The site on this phage protein poses a mixed chemical problem. Aromatic side chains lie along its strands, acidic and basic groups sit among them, and the neighboring loops expose backbone. An antibody Fv has to cover the rings while finding partners for the polar groups it buries. All structures and binding changes here come from computer modelling of the interface, not from measurement.

Target: MDRTRLANIAADITLKHFFTDNDVSVISRNFENGDYAVLIKHVDPRYEYGYEYMGIYNFNSVEVAKERHKIMLEVMAGERLIPDE

Starting Fv: VH: DVQLKQSGSSLVQPSQSLSVTCTVSGFSLSDYMIHWVRQSPGKGLEWLGVIFNPGPYDYNAAFISRLSITKDNSKSQVFFKMNSLQARDTAIYYCARAITVVTKKNSRSYWGQGTSVTVSS VL: DIQVTQTPSSLSASLGGKVTITCKTSQDRSVYFAWYQHKPGKGPRLLIHYNSYLLPGIPSRFSGSGSGRDYSFSISNLEPEDIATYYCLQSSQGPTFGGGTKLEIK

Modelled complex:
Amino acid sequence: MDRTRLANIAADITLKHFFTDNDVSVISRNFENGDYAVLIKHVDPRYEYGYEYMGIYNFNSVEVAKERHKIMLEVMAGERLIPDE
Amino acid sequence: DVQLKQSGSSLVQPSQSLSVTCTVSGFSLSDYMIHWVRQSPGKGLEWLGVIFNPGPYDYNAAFISRLSITKDNSKSQVFFKMNSLQARDTAIYYCARAITVVTKKNSRSYWGQGTSVTVSS
Amino acid sequence: DIQVTQTPSSLSASLGGKVTITCKTSQDRSVYFAWYQHKPGKGPRLLIHYNSYLLPGIPSRFSGSGSGRDYSFSISNLEPEDIATYYCLQSSQGPTFGGGTKLEIK
């Protein structure tokens, strides 16, 4: 997946994060191995240990990135939890 | 089939380190958090920490100074290390994959078989 | 620091009877508890999440309830397979287990 697409997803998620009451943190991270990602951390007591993460990585396909972007927006809106699948 | 298989030491001398490897199969380690929990006679179950791909980490504050959790996604392995063990650290140590969506049909947590660790006095 | 006090530490009960285990939290805001069964030689088994939600495949004789700082877990119609140690867990960032309750059937 090209760097500009991931950057635009990160910008969209970060912007929309300011308009939710849900306990969601947005994390943009570079890793030592050269990988990079945007992640959310969702704190919710419906998770077994009280929180979950979801990420979109440079090595993900455009199809995976689009699906996870939609899921992240739905989680931030309080419409769903981060899925197992 | 989802499986977590543990290895590592069973007998540790005081002040030495514990190392446990958790090898996973049936899922991508890059997509799931792996938690570590121990069961001791004195305190029962204690949550120790968690790792997610590739990091971030979260550790129980009581253990943060002597605990290190790392992983290698290409080998499907999580590495648990705890330093400066004492008799009170005698326990069964577990790696686990938590349930993400508890309402999903057939949702369950998956646990390693446990690593029994004895710290000689 | 969150403290979770689980009582009692041990129970002895008759087959077909009912037992209740209680967890009290030091938190003063809404919290959510899970309940685990732990048998020797096996990993802990999650029975109840979100205070009262029974996981798929868990018999309805297990139940959970509570609010505020006080949460309970009950087993009715006790069976020999219920011999185990039971733990509550307060679901939070940095989750906290209760001290456990060893159940024996007399």
């Amino acid at each position: 997946m090209d760097r500009t697409r991931l950057a635009n997803i990160a910008a969209d998620i970060t912007l929309k994060h300011f308009f939710t009451d849900n306990d969601v943190s947005v994390i943009s991270r570079n890793f030592e191995n050269g990988d990079y990602a945007v992640l959310i951390k969702h704190v919710d007591p419906r998770y077994e240990y009280g929180y979950e993460y979801m990420g979109i990585y440079n090595f993900n396909s455009v199809e995976v990135a689009k699906e996870r972007h939609k899921i992240m927006l739905e989680v931030m809106a309080g419409e769903r939890l981060i899925p197992d699948e | 089939d989802v499986q977590l298989k543990q290895s590592g030491s069973s007998l540790v001398q005081p002040s030495q380190s514990l190392s446990v490897t958790c090898t996973v199969s049936g899922f991508s380690l890059s997509d799931y958090m792996i938690h570590w929990v121990r069961q001791s006679p004195g305190k029962g179950l204690e949550w120790l920490g968690v790792i997610f791909n590739p990091g971030p980490y979260d550790y129980n504050a009581a253990f943060i100074s002597r605990l290190s959790i790392t992983k290698d996604n290409s080998k499907s392995q999580v590495f648990f290390k705890m330093n400066s063990l004492q008799a009170r650290d005698t326990a069964i140590y577990y790696c686990a994959r938590a349930i993400t969506v508890v309402t999903k049909k057939n949702s369950r947590s998956y646990w390693g078989q446990g690593t029994s660790v004895t710290v000689s006095s | 620091d969150i403290q979770v006090t689980q009582t009692p530490s041990s129970l002895s009960a008759s087959l077909g009877g009912k037992v209740t285990i209680t967890c009290k939290t030091s938190q003063d805001r809404s919290v959510y508890f899970a309940w685990y069964q732990h048998k020797p030689g096996k990993g802990p088994r999650l029975l109840i999440h979100y205070n009262s939600y029974l996981l798929p495949g868990i018999p309805s004789r297990f139940s959970g309830s509570g609010s505020g700082r006080d949460y309970s877990f009950s087993i009715s119609n006790l069976e020999p397979e219920d011999i185990a140690t039971y733990y509550c867990l307060q679901s939070s960032q940095g989750p906290t287990f209760g001290g456990g309750t060893k159940l024996e059937i007399k």

Numbering is sequential along each chain. Antibody residues are marked VH or VL, and unmarked residues belong to the target. Each mutant is built on and compared with the baseline, the best design so far.

## Mutant 1: VH 32 and 52

VH Y32K replaces a tyrosine that rests on Asp84 and hydrogen-bonds to its backbone, while VH F52W enlarges a ring lying against Leu39 and Tyr53. The pair is predicted to be neutral and is not kept. The lysine preserves the Asp84 contacts and adds the Pro83 backbone, but the tryptophan holds only Tyr53.

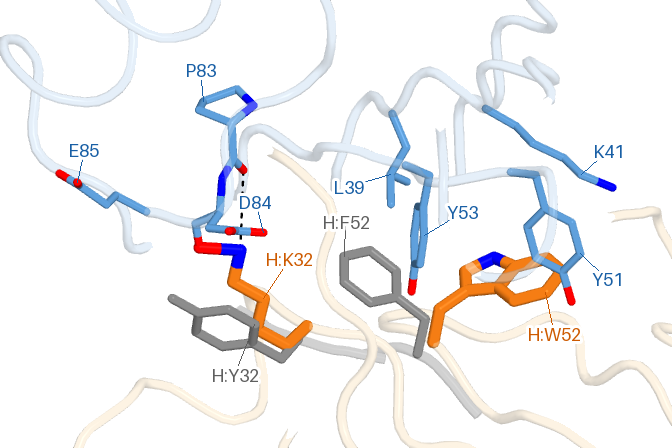
VH F52W and Y32K near Leu39, Tyr53, Pro83 and Asp84, with old side chains gray, new ones orange and target residues blue. The close-ups each come from a single predicted structure, whose polar contacts are dashed; a bond that most other predictions lack is treated as absent in the text.

## Mutant 2: VH 52 and 99

VH F52L shrinks that same ring, and VH I99V trims a residue whose backbone bonds to Glu48. Predicted affinity is essentially unchanged, so the baseline stands. Leucine retains Tyr53 without Leu39, and valine keeps the backbone bond and packs against Glu48. The Leu39 contact seems dispensable.

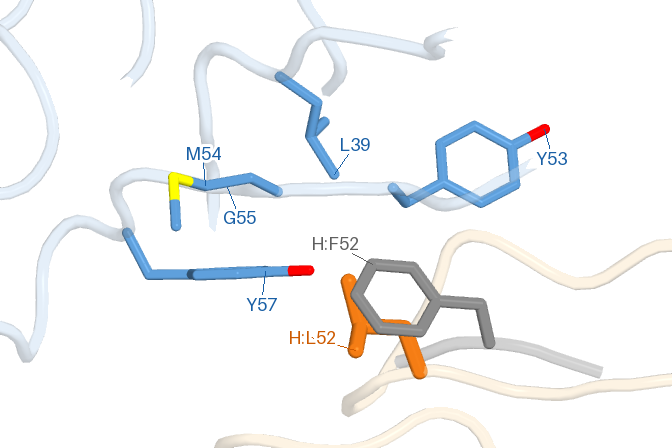
VH F52L beside Leu39 and Tyr53.

## Mutant 3: VH 54 and VL 49

VH P54F replaces a proline touching Phe31. VL H49D replaces a framework histidine that packs on Arg46 and Glu48 and bonds to the backbone from Pro45 to Tyr47. This is a poorer predicted binder. No reliable pose emerges, so any explanation is tentative: phenylalanine may disturb CDR-H2, or aspartate may repel Glu48.

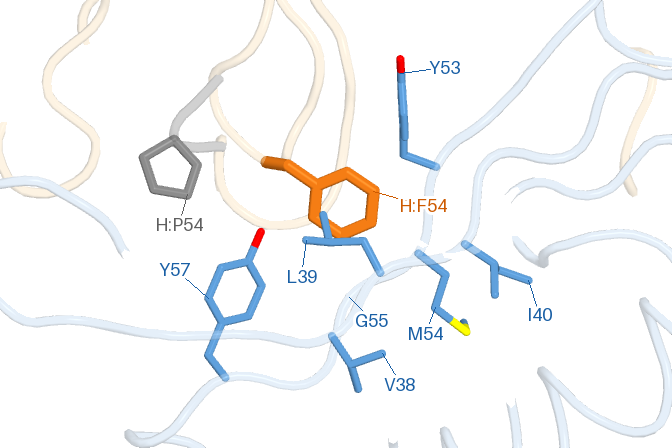
VH P54F, overlaid on the baseline pose, near Leu39, Tyr53 and Tyr57.

## Mutant 4: VH 98 and VL 49

VH A98W puts a large ring where alanine meets Glu48 and Tyr49, and VL H49E changes the histidine alongside Glu48. Together they are expected to reduce affinity. The pose is again uncertain. Crowding by tryptophan is plausible, as is repulsion between glutamates.

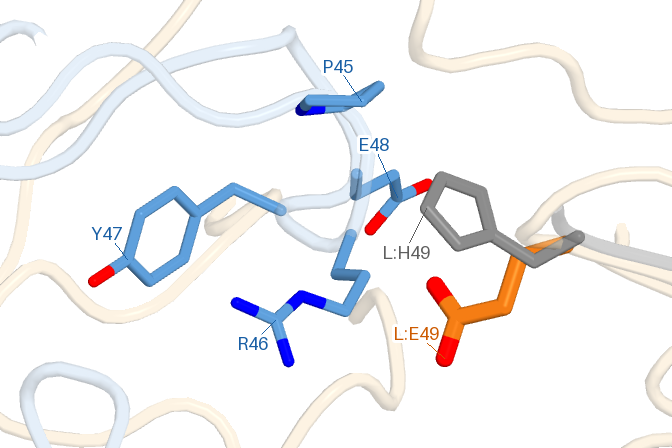
VL H49E, overlaid on the baseline pose, beside Pro45, Arg46, Tyr47 and Glu48.

## Mutant 5: VH 56 and 101

VH P56I replaces a proline on Tyr53, and VH V101S a valine that packs on Pro83 and bonds to Asp84 through its backbone. Predicted affinity is much higher, and both mutations enter the baseline. Isoleucine spans Tyr53 and Arg29, and the VH Pro54 backbone now bonds to Arg29, whereas serine only grazes Asp84. A better-seated CDR-H2 is the likely reason, though neither mutation is tested alone.

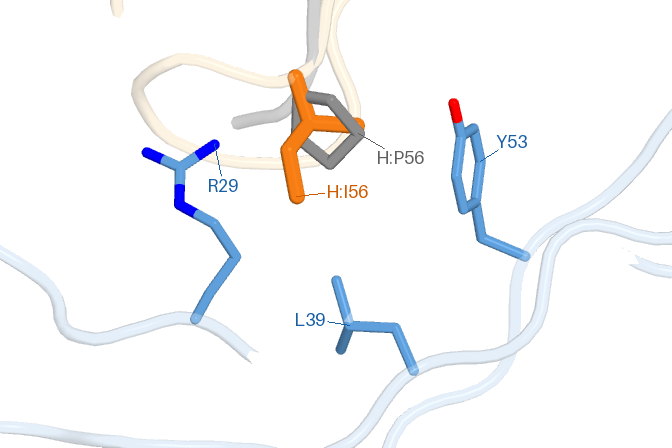
VH P56I with Arg29, Leu39 and Tyr53.

## Mutant 6: VH 101 and VL 50

VH S101H enlarges the serine at the edge of Asp84, and VL Y50R replaces a tyrosine lying on Pro45 and Arg46. The changes are predicted to be neutral and are dropped. Arginine keeps the tyrosine's partners. Histidine reaches Leu81, Ile82 and Pro83, but VH Thr100 loses its hydrogen bonds to Asp84, perhaps cancelling the gain.

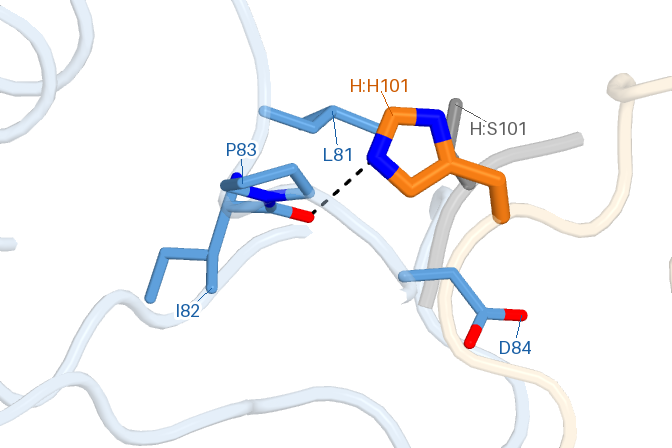
VH S101H alongside Leu81, Ile82, Pro83 and Asp84.

## Mutant 7: VH 100 and VL 32

VH T100H changes a threonine that sits among Tyr47, Glu52 and Asp84, bonding to Asp84 and the Ile82 backbone. VL Y32G removes a ring from Pro45. The result is a better predicted binder and the new baseline. Histidine adds packing on Ile82 and Pro83 and bonds to Glu52 and the Pro83 backbone, suggesting that a larger donor suits this acidic pocket. Glycine scarcely reaches Pro45, but VL Gln93 gains a bond to Lys41, so the light chain may contribute too.

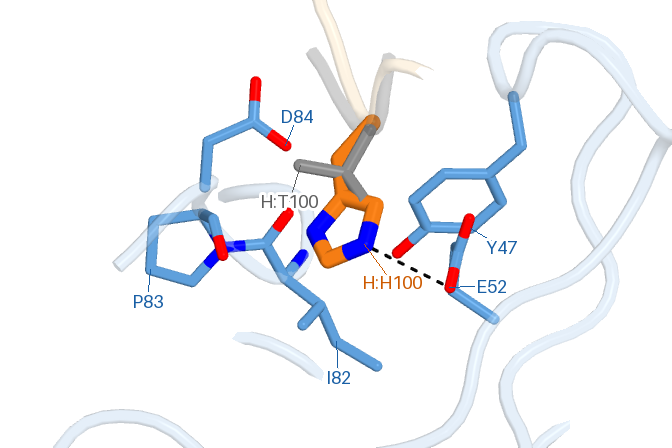
VH T100H among Tyr47, Glu52, Ile82, Pro83 and Asp84.

## Mutant 8: VH 100 and VL 93

VH H100I replaces the histidine bonded to Glu52. VL Q93W replaces a glutamine that bonds to Lys41 and touches Val43 and Tyr51. Predicted affinity falls sharply. Isoleucine packs against the same residues but cannot make the side-chain hydrogen bonds, and tryptophan finds no stable contact. Either loss of polar pairing could be responsible.

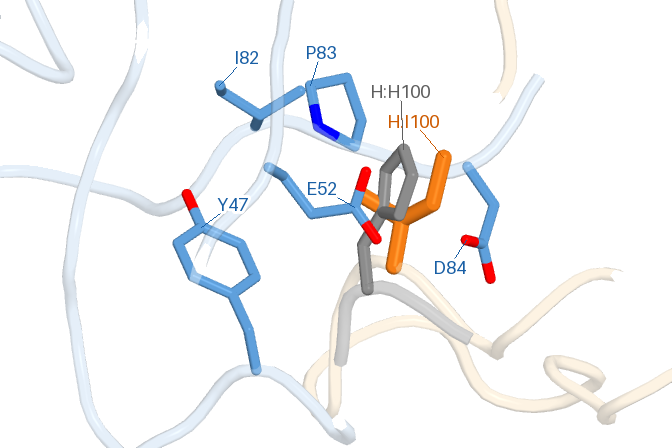
VH H100I with Tyr47, Glu52, Pro83 and Asp84.

## Mutant 9: VH 52 and 54

VH F52W again alters the ring on Leu39 and Tyr53, now with VH P54D at the proline that touches Phe31 and bonds to Arg29 through its backbone. This is a much poorer predicted binder. Tryptophan trades Leu39 for a bond to Tyr57. Aspartate keeps the backbone bond but loses Phe31, and VH Ile56 slips off Arg29. Since tryptophan was tolerated in mutant 1, suspicion falls on replacing the proline, although the baseline has changed since then.

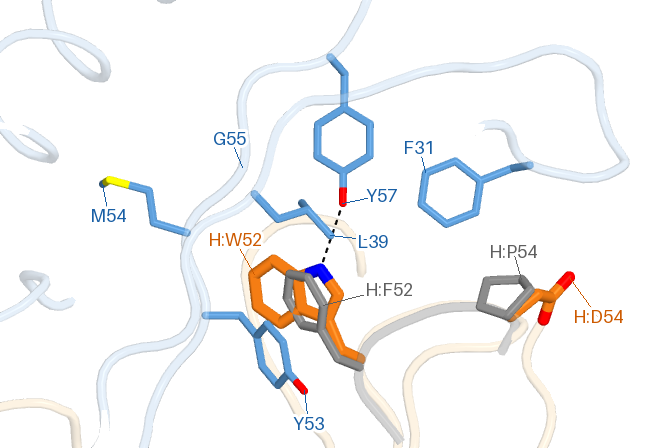
VH F52W and P54D near Phe31, Leu39, Tyr53 and Tyr57.

## Mutant 10: VH 30 and 100

VH S30R lengthens a serine whose backbone bonds to Tyr57, and VH H100R replaces the histidine paired with Glu52. The combination is expected to enhance affinity and becomes the baseline. VH Arg30 forms a salt bridge with Asp35 and lies on Tyr57 and Phe59. VH Arg100 retains the pocket contacts, forms a salt bridge with Glu52 and also reaches the Tyr53 backbone. Both put positive charge beside a carboxylate, and either could explain the gain.

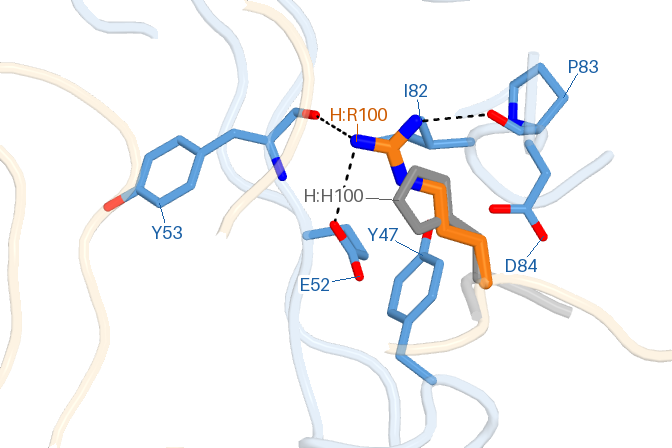
VH H100R among Tyr47, Glu52, Tyr53, Pro83 and Asp84.

## Mutant 11: VH 33 and 100

VH M33G removes a side chain lying across Tyr51, Glu52 and Tyr53, and VH R100S shortens the arginine bridging to Glu52. The pair is predicted to be strongly deleterious. Glycine makes no lasting contact, serine touches only Asp84, and VH Arg30 loses Asp35. Emptying the middle of the interface probably outweighs a new salt bridge from VH Lys104 to Glu85.

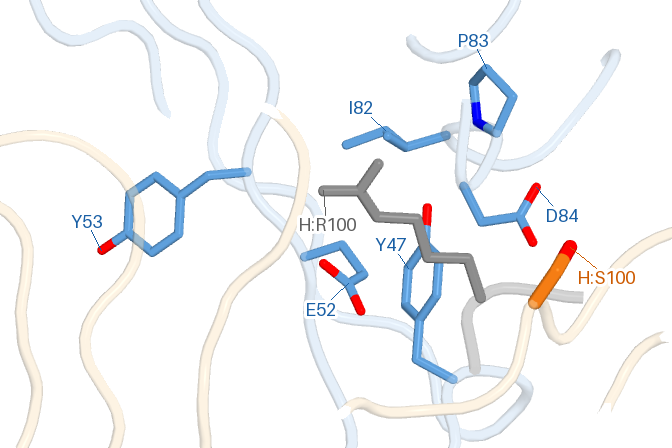
VH R100S with Tyr47, Glu52, Pro83 and Asp84.

## Mutant 12: VH 30 and 31

VH R30F and VH D31H replace the salt-bridge partners of Asp35 and Arg68, respectively. Predicted affinity is lower. Phenylalanine still covers Tyr57 and Phe59, and histidine bonds to Arg68 and packs on it and Glu85. Both charge pairs are gone, however, and these contacts apparently cannot compensate.

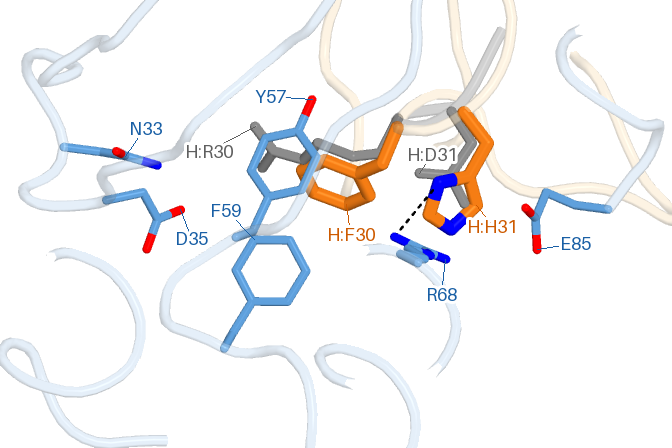
VH R30F and D31H near Asp35, Tyr57, Phe59 and Arg68.

## Mutant 13: VH 30 and VL 50

VH R30I replaces the arginine on Asp35, Tyr57 and Phe59, while VL Y50A removes the ring from Pro45 and Arg46. Predicted affinity hardly moves, and the baseline stays. Isoleucine keeps both aromatic partners, and alanine keeps Arg46. The Asp35 salt bridge thus looks expendable, which points toward VH Arg100 in mutant 10 and the loss of VH Asp31 in mutant 12.

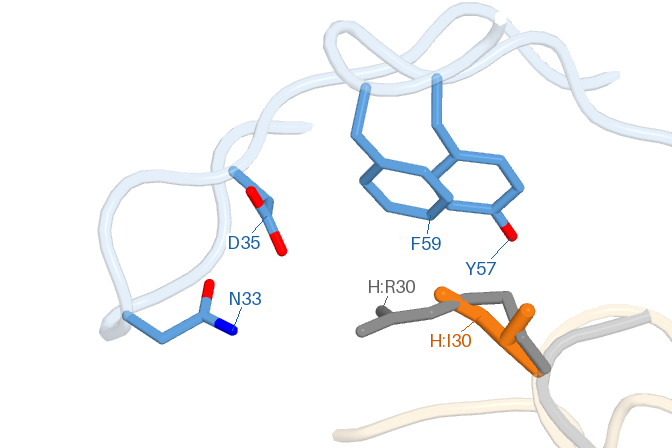
VH R30I beside Asp35, Tyr57 and Phe59.

## Mutant 14: VH 100 and VL 50

VH R100L replaces the arginine paired with Glu52, and VL Y50V the tyrosine on Pro45 and Arg46. These mutations are expected to reduce affinity. Leucine touches Glu52, Pro83 and Asp84 without polar bonds, valine keeps only Arg46, and VH Asn53 and VH Pro54 leave Phe31. As alanine was tolerated at VL 50, the leucine is the likelier cause.

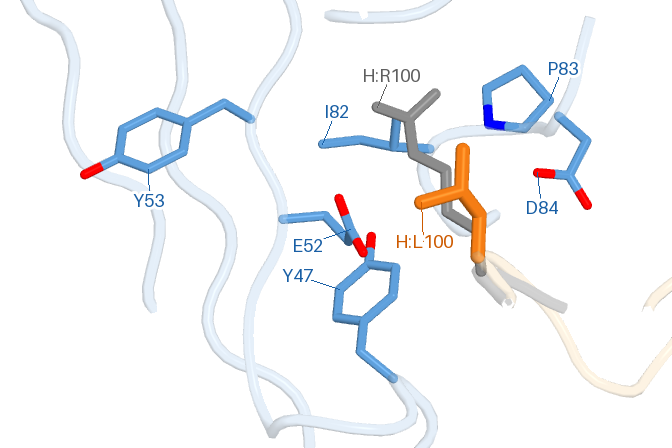
VH R100L with Glu52, Pro83 and Asp84.

## Mutant 15: VH 52 and VL 50

VH F52W enlarges the ring on Leu39 and Tyr53, this time with VL Y50E at the Pro45 and Arg46 contact. A much poorer predicted binder results. Tryptophan packs on Tyr53 and Met54, and glutamate touches Arg46 without forming a salt bridge. Contacts with Phe31 and Lys41 are lost elsewhere. The acid may be unwelcome near Glu48, or tryptophan may fit badly in the revised CDR-H2; the contacts do not settle it.

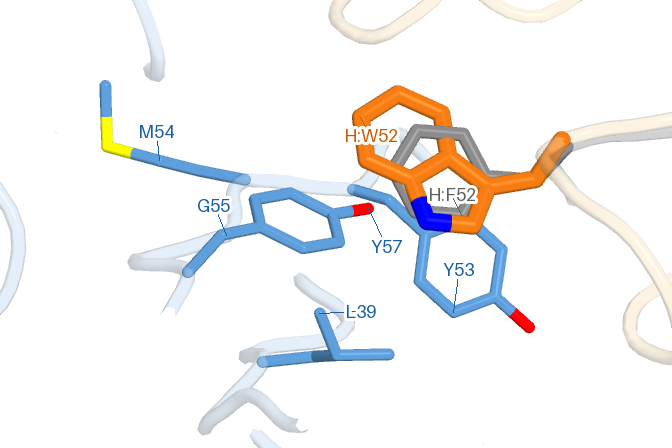
VH F52W near Leu39, Tyr53 and Met54.

## Mutant 16: VH 35 and VL 93

VH H35Y enlarges a histidine touching Tyr49, and VL Q93Y replaces the glutamine on Lys41 and Tyr51. The pair is predicted to be deleterious. VH Tyr35 still meets Tyr49, but VL Tyr93 has no persistent partner, and VL Ser91 loses its bond to the Glu48 backbone. As in mutant 8, a ring appears unable to do the glutamine's job.

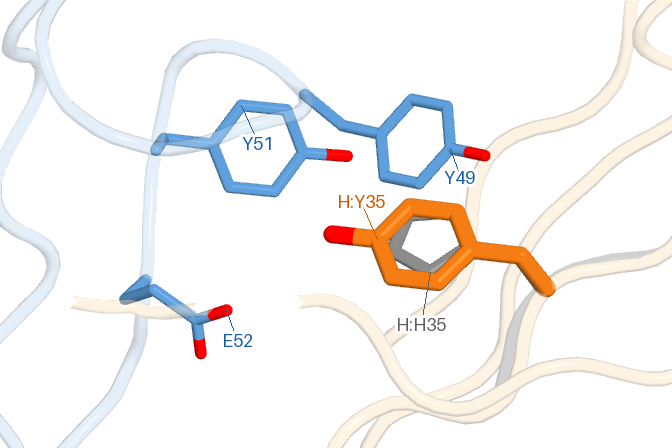
VH H35Y beside Tyr49, Tyr51 and Glu52.

## What the target wants

The best design is mutant 10, a much better predicted binder than the starting Fv. It carries VH S30R, P56I, T100R and V101S with VL Y32G.

Final Fv: VH: DVQLKQSGSSLVQPSQSLSVTCTVSGFSLRDYMIHWVRQSPGKGLEWLGVIFNPGIYDYNAAFISRLSITKDNSKSQVFFKMNSLQARDTAIYYCARAIRSVTKKNSRSYWGQGTSVTVSS VL: DIQVTQTPSSLSASLGGKVTITCKTSQDRSVGFAWYQHKPGKGPRLLIHYNSYLLPGIPSRFSGSGSGRDYSFSISNLEPEDIATYYCLQSSQGPTFGGGTKLEIK

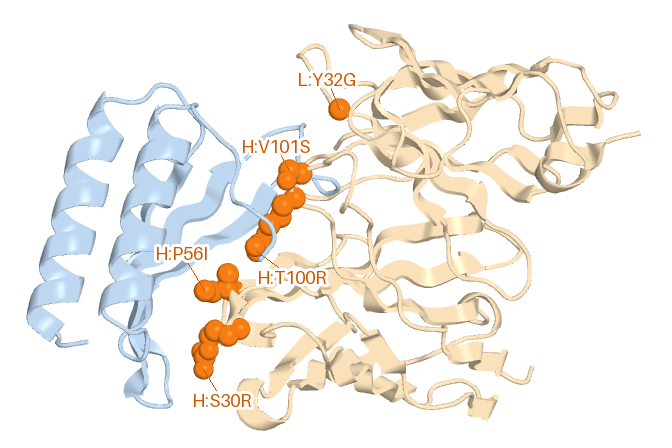
The final complex, with the target pale blue, the Fv pale orange and side chains that differ from the start as orange spheres.

The predictions favor a long, positively charged hydrogen-bond donor at VH 100, reaching Glu52 and the nearby backbone. Around it they favor nonpolar cover for the aromatic strands: VH Met33 on Tyr51 and Tyr53, VH Phe52 and VH Ile56 on Tyr53, and VH Pro54 on Phe31. The polar pairs worth keeping are VH Asp31 with Arg68, VL Gln93 with Lys41, and VL His49 with the Arg46 backbone, beside the contacts both chains make to Glu48 and Tyr49. VH 30 accepts arginine or isoleucine over Tyr57 and Phe59, and VH 101 needs little side chain.

The predictions disfavor small or purely hydrophobic residues at VH 100, acids at VL 49 and 50, rings at VL 93, added bulk at VH 35 and 98, and loss of VH Met33 or VH Pro54. Because every mutant carries a pair of mutations, these preferences for single positions remain inferences.